The site on Protease I, from Actinomycetes, poses a problem of mixed chemistry. Tryptophan, phenylalanine and leucine side chains lie among aspartates, a histidine and small hydroxyl-bearing residues, so a binder must cover greasy surface without leaving polar groups short of partners. Here a 63-residue helical minibinder takes on that problem, one substitution at a time. All structures and outcomes below are computational predictions, plausible guesses rather than measured results.

Target sequence: MADLTGKNVLILASQGVEQVELTSPRDTLSDAGATITLAAPSGKDFQALQGDWDRGETFSPDQAIDAVKADDFDALVLPGGTLNADALRQCEDTQALVRAFLDAGKPVAAICHAPWILIEAGVVKGRTLTSFASVATDLKNAGAEWVDQELAEDGGLITSRTPDDLEAFGNAIVKALSSNDDDAASA

Starting binder, and the first running best: MNYRDADDPIARSELLRFYLRVLGAEAIMAIMEEPDDDDPELAGLSPYQRMFVKLDRLRRARQ

In silico complex, binder last:
């Protein structure tokens, strides 16, 4: 069993987030010992959706997106949901966080429609990744190699397609955070 | 507007993308909370088809 004690993971979400794409990685990482911070635009409560349609839980974020710093976290997780991904990709602070995590060699994980955010951040050209199928053309037009796989890993980018892929998605994030420990300990 | 495709996940994503642009997320969330009374236009439609009929009504009313 991986032990992520001492790891800090940032999840960004907003109105319309696909509920299970938030809760599954949150619970997987928390069960492994990581500390989870949930941030939202303006720090306001938001309501999740299920299947982009049925209302889910209302979540209270820990912080506003503009109040978090990449230096305080070891990984960034971007759940999907069409409304959520469209809102966050327009948020300059979210785009800057994506770039800061990748520039620091820290994992960025995105599922479903969330790779729209990666496009806006300008980090997909020449990379291999996956997404919800309707985003595939957007990614190809942005210069990515889109693959139809439950998991794609390219450097620090971890991507998956739909809730059916959540086990692979969560396990890949756990593995990425465990591997960083191994690298750091070897000096 | 062809909401008969709303049960196809790819078509649904494209329809939502359109209504996000023209109405915004708050309006969409509000429509999702509205009860589906005994409206004959909604009879026999799937939940996704009902959503897009209601969203298109709002778009037209704002014109």
């Amino acid at each position: 069993m991986a032990d992520l004690t001492g790891k800090n993971v940032l999840i960004l979400a907003s109105q319309g987030v696909e509920q299970v794409e938030l809760t599954s990685p949150r619970d997987t990482l928390s069960d492994a010992g990581a500390t989870i911070t949930l941030a939202a635009p303006s720090g306001k409560d938001f309501q999740a959706l299920q299947g982009d349609w049925d209302r889910g839980e209302t979540f209270s974020p820990d912080q506003a997106i503009d109040a978090v710093k990449a230096d305080d976290f070891d990984a960034l997780v971007l759940p999907g949901g069409t409304l959520n991904a469209d809102a966050l990709r327009q948020c300059e602070d979210t785009q800057a966080l994506v770039r800061a995590f990748l520039d620091a060699g820290k994992p960025v994980a995105a599922i479903c429609h969330a790779p729209w955010i990666l496009i806006e951040a300008g980090v997909v050209k020449g990379r291999t990744l996956t997404s919800f199928a309707s985003v595939a053309t957007d990614l190809k037009n942005a210069g990515a190699e889109w693959v139809d796989q439950e998991l794609a890993e390219d450097g620090g980018l971890i991507t998956s397609r739909t809730p059916d892929d959540l086990e692979a998605f969560g396990n890949a994030i756990v593995k990425a955070l465990s591997s960083n420990d191994d690298d750091a300990a070897s000096a | 507007m062809n909401y008969r495709d709303a049960d196809d996940p790819i078509a649904r994503s494209e329809l939502l993308r359109f209504y996000l642009r023209v109405l915004g997320a708050e309006a969409i969330m509000a429509i999702m909370e509205e009860p589906d009374d005994d409206d004959p236009e909604l009879a026999g439609l799937s939940p996704y088809q009902r959503m897009f009929v209601k969203l298109d009504r709002l778009r037209r009313a704002r014109q």

## Phenylalanine at position 20

What does an aromatic ring do in place of a leucine? Leu20Phe alters a residue in the binder's first helix that rests against the target's Thr82, Leu83 and Asp86. The substitution is expected to reduce affinity greatly. The model cannot place this design with confidence, so its contacts are unknown, but a broad, rigid ring may fit poorly against this helical stretch of the target.

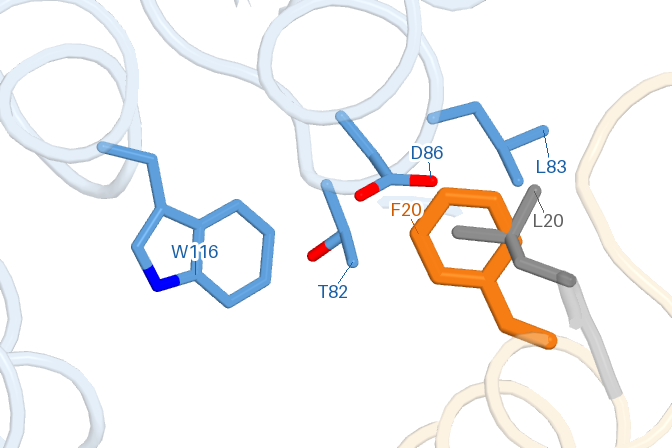
Leu20Phe near the target's Thr82, Leu83, Asp86 and Trp116, with the old side chain in gray, the new one in orange and target residues in blue. The close-ups each come from a single predicted structure, whose polar contacts are dashed; a bond that most other predictions lack is treated as absent in the text.

## Isoleucine at position 14

How does the edge of the interface respond to a hydrophobic residue? Glu14Ile replaces a first-helix glutamate that only grazes the target's Ser134. Predicted affinity is essentially unchanged, and the running best stands. Ile14 makes no consistent contact with the target, which suggests that the glutamate contributes little and that removing its charge is not enough to help.

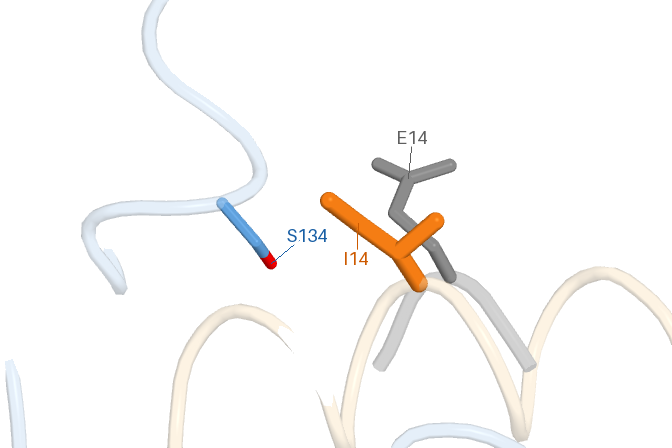
Glu14Ile beside the target's Ser134.

## Tyrosine at position 9

What happens when a compact proline gives way to a long aromatic side chain? Pro9Tyr changes a first-helix residue that touches the target's Phe132. Affinity is expected to stay about level, so the proline remains.

Tyr9 hydrogen-bonds to the target's Asp138 and the backbone of Ser134, and lies against Thr137 and Asp138. The whole binder shifts, however. Its Leu16 gains the target's Asp86 and Trp116 but leaves Thr82, its Leu20 reaches Ala87, and its Ser13 loses hydrogen bonds to His113 and Ser134. The gains and losses plausibly cancel.

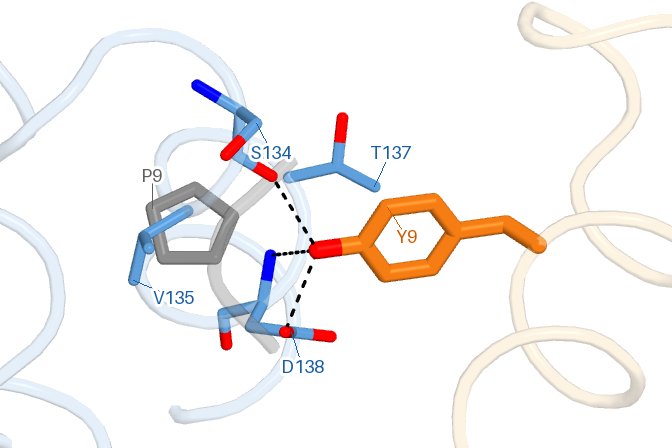
Pro9Tyr with the target's Ser134, Val135, Thr137 and Asp138, the old binder overlaid on the new pose.

## Lysine at position 17

Are two positive side chains interchangeable? Arg17Lys swaps a first-helix arginine that lies against the target's Trp116 and forms a salt bridge with Asp138, while sitting close to the like charge of Arg89. The substitution is expected to reduce affinity. Lysine keeps both the tryptophan contact and the salt bridge, so the contacts alone do not explain the drop. Arginine's flat guanidinium group may simply suit these partners better.

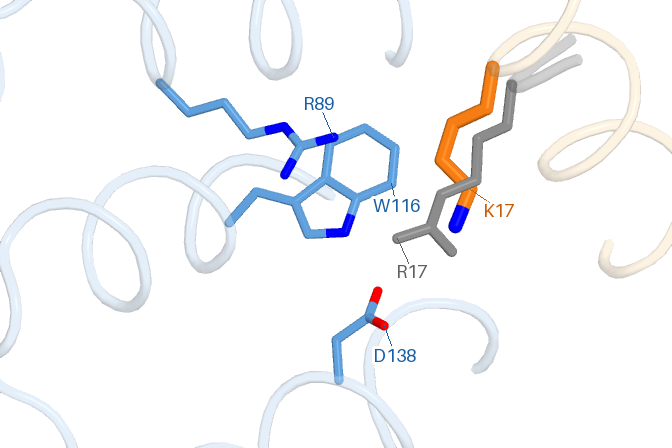
Arg17Lys among the target's Arg89, Trp116 and Asp138.

## Tryptophan at position 16

How does the largest side chain fare midway along the first helix? Leu16Trp replaces a leucine nestled against the target's Asp52, Thr82 and Leu83. A large reduction in affinity is expected. No reliable binding arrangement emerges, perhaps because the indole needs more room than the leucine leaves.

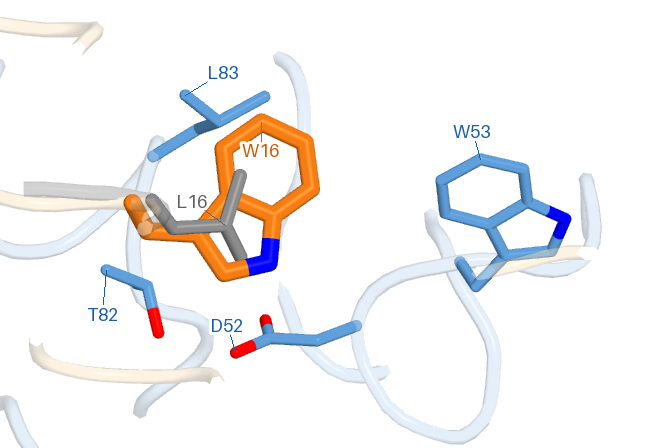
Leu16Trp with the target's Asp52, Trp53, Thr82 and Leu83.

## Lysine at position 32

Can a charged residue do a methionine's job? Met32Lys sits in the binder's second helix, where methionine contacts the target's Leu49 and Trp53. The expected affinity holds roughly steady, and the substitution is not kept. Lys32 preserves those contacts and adds hydrogen bonds to the backbone of Asp52 and Trp53. Its carbon chain probably stands in for methionine, while the new bonds may only repay the cost of taking its amine out of water.

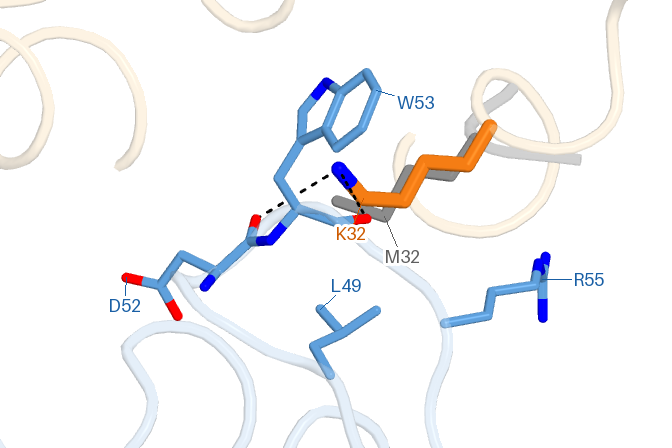
Met32Lys near the target's Leu49, Asp52, Trp53 and Arg55.

## Glutamate at position 20

What about a negative charge where the binder meets the target's Thr82, Leu83 and Asp86? Leu20Glu puts one there and is expected to reduce affinity. The resulting pose is too uncertain to read. A carboxylate is likely a poor neighbor for both the greasy Leu83 and the negative Asp86.

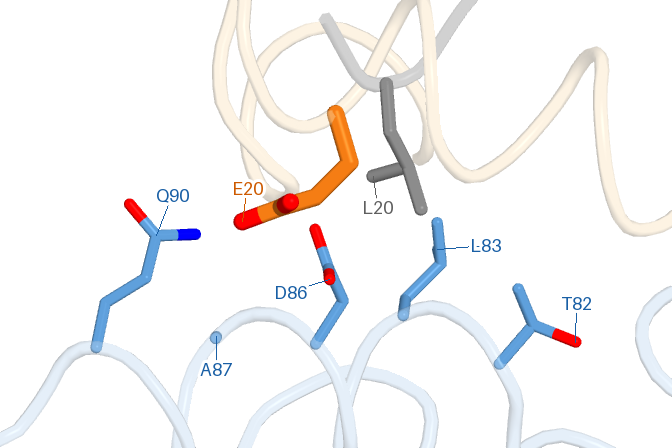
Leu20Glu with the target's Thr82, Leu83, Asp86, Ala87 and Gln90.

## Methionine at position 20

Is hydrophobicity all this position asks for? Leu20Met offers a flexible, nonpolar chain to the leucine's partners on the target, Thr82, Leu83 and Asp86. This design is expected to reduce affinity, and its placement is uncertain. Since methionine is greasy and similar in volume, leucine's branched shape appears to matter too.

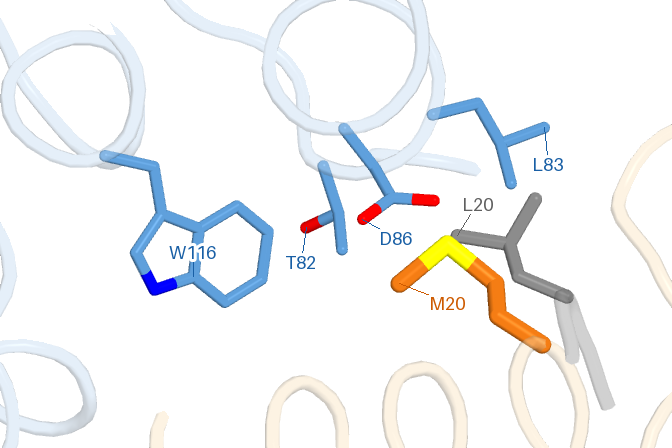
Leu20Met beside the target's Thr82, Leu83, Asp86 and Trp116.

## Threonine at position 13

What difference does a methyl group make? Ser13Thr adds one to a first-helix serine that hydrogen-bonds to the target's His113 and Ser134. The expected effect is reduced affinity, with no dependable pose. Threonine retains the hydroxyl, but its branch may crowd the site or turn that group away from its partners.

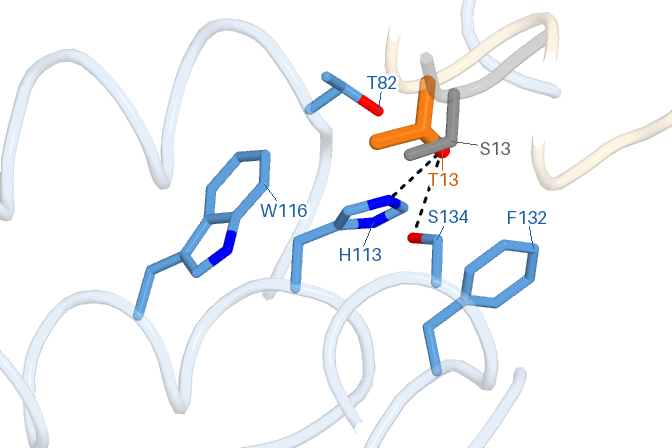
Ser13Thr among the target's Thr82, His113, Trp116, Phe132 and Ser134.

## Glutamine at position 20

How does a neutral polar group compare with leucine? Leu20Gln brings an amide to the spot where leucine touches the target's Thr82, Leu83 and Asp86. It is expected to reduce affinity, and the model again fails to settle on a pose. Glutamate's charge is therefore unlikely to be the whole problem, since both residues give up leucine's branched, nonpolar tip.

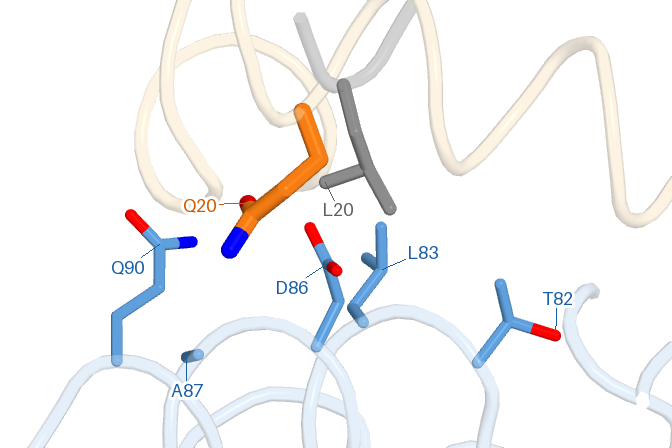
Leu20Gln with the target's Thr82, Leu83, Asp86, Ala87 and Gln90.

## Histidine at position 13

Can a different hydrogen-bonding group serve the target's His113 and Ser134? Ser13His exchanges the hydroxyl that engages them for an imidazole. Affinity is expected to fall, and the binder's position becomes doubtful. As with threonine, the likely difficulty is fitting a larger side chain into serine's place.

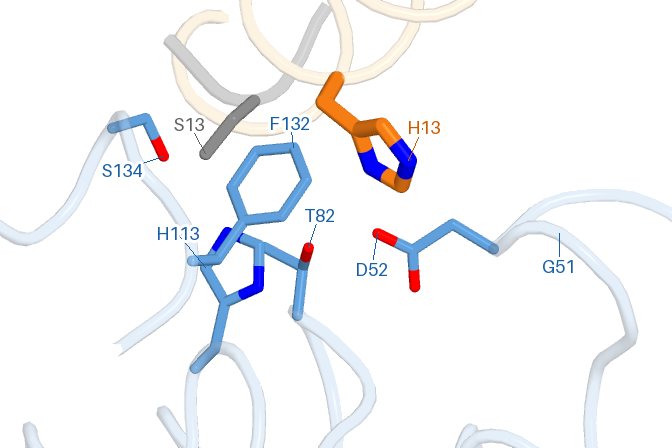
Ser13His near the target's Gly51, Asp52, Thr82, His113, Phe132 and Ser134.

## Tyrosine at position 20

What does a ring with a polar tip do here? Leu20Tyr replaces the leucine lying against the target's Thr82, Leu83 and Asp86. It is expected to reduce affinity sharply and yields no trustworthy pose. Both aromatic substitutions fare worse than the flexible ones, which points to rigid bulk as especially costly at this position.

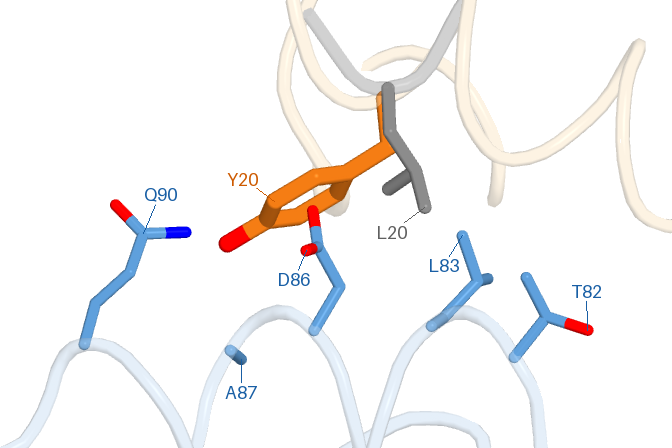
Leu20Tyr with the target's Thr82, Leu83, Asp86, Ala87 and Gln90.

## Tyrosine at position 14

How does the same ring behave at the edge of the interface? Glu14Tyr replaces the glutamate that just brushes the target's Ser134. This design is expected to enhance affinity greatly and becomes the running best. Tyr14 settles against Ser134, and the binder's Arg17 gains a hydrogen bond to that residue's backbone. Isoleucine also removes the charge without any benefit, so the ring's reach and flat surface are the likelier explanation.

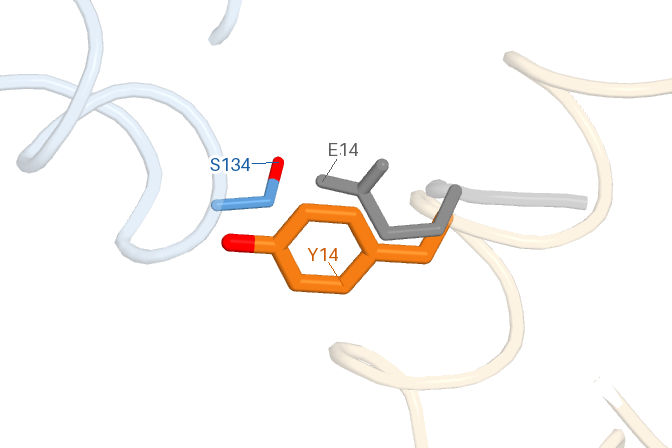
Glu14Tyr beside the target's Ser134.

## Isoleucine at position 15

Does it matter where a side chain branches? With Tyr14 in place, Leu15Ile alters a first-helix leucine that has no consistent contact with the target. The substitution is expected to enhance affinity by a wide margin, making this design the running best.

Ile15 meets the target's Trp53, as the binder's Leu16 now does too. The binder's Ile10 gains contact with the target's Phe132, and Tyr14 hydrogen-bonds to the backbone of Ser134. Meanwhile the binder's Glu33 stops resting against Arg55, and its Tyr48 loses a hydrogen bond to the backbone of Gly51. Branching nearer the backbone may seat the helix more snugly, spreading the benefit along its length.

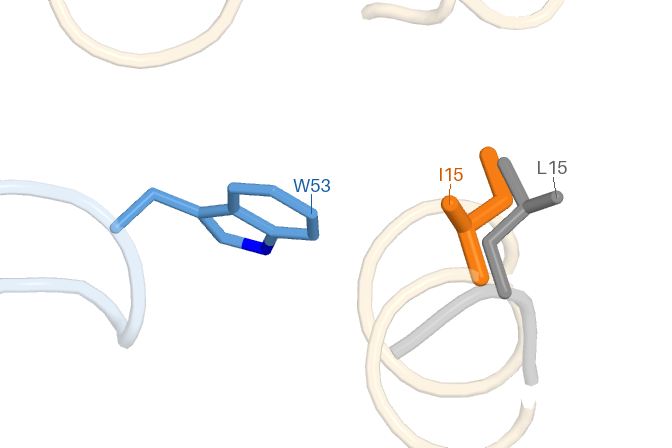
Leu15Ile next to the target's Trp53.

## Alanine at position 13

What is serine's hydroxyl worth? In the running best, the binder's Ser13 hydrogen-bonds to the target's His113 and Ser134 and touches Phe132. Ser13Ala is expected to reduce affinity, so the serine stays. Ala13 retains the Phe132 contact but loses the hydrogen bonds. Taken with threonine and histidine, this suggests the position needs both small size and a hydroxyl.

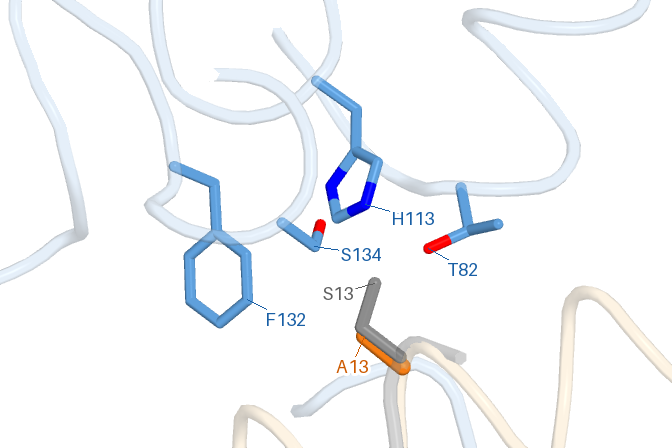
Ser13Ala among the target's Thr82, His113, Phe132 and Ser134.

## What this target wants

The best design overall is Glu14Tyr+Leu15Ile, which has a confidently modelled interface and is expected to enhance affinity greatly over the starting binder.

Its sequence: MNYRDADDPIARSYILRFYLRVLGAEAIMAIMEEPDDDDPELAGLSPYQRMFVKLDRLRRARQ

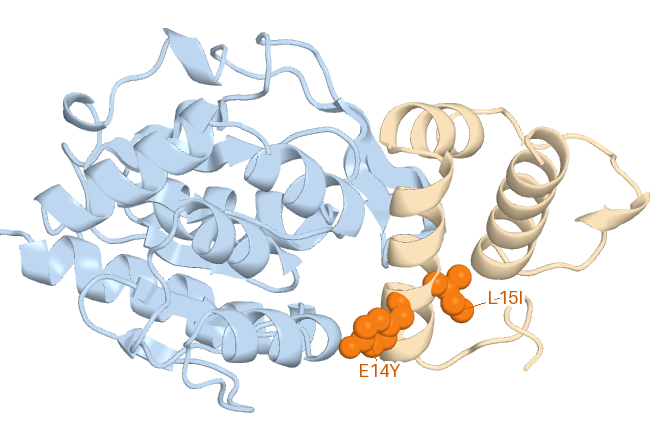
The whole final complex, with the target in pale blue, the binder in pale orange and the side chains that differ from the start as orange spheres.

The predictions favor an interface built around the binder's first helix. They prefer a serine at position 13 for the target's His113 and Ser134, a tyrosine at 14 against Ser134, and an arginine at 17 for Trp116, Asp138 and the Ser134 backbone. Branched aliphatic residues suit the other key positions: isoleucine at 15 against Trp53, leucine at 16 among Asp52, Trp53, Thr82 and Leu83, and leucine at 20 beside Asp86.

The other helices add nonpolar cover, with the binder's Ile28 and Met29 on the target's Leu83, and its Tyr48, Met51 and Leu55 on Trp53, though these positions are untested. Positions 9 and 32 accept tyrosine and lysine, respectively, without predicted gain.

The predictions argue most strongly against aromatic bulk at 16 and 20. They also disfavor polar or unbranched replacements at 20, lysine at 17, and either enlarging Ser13 or removing its hydroxyl.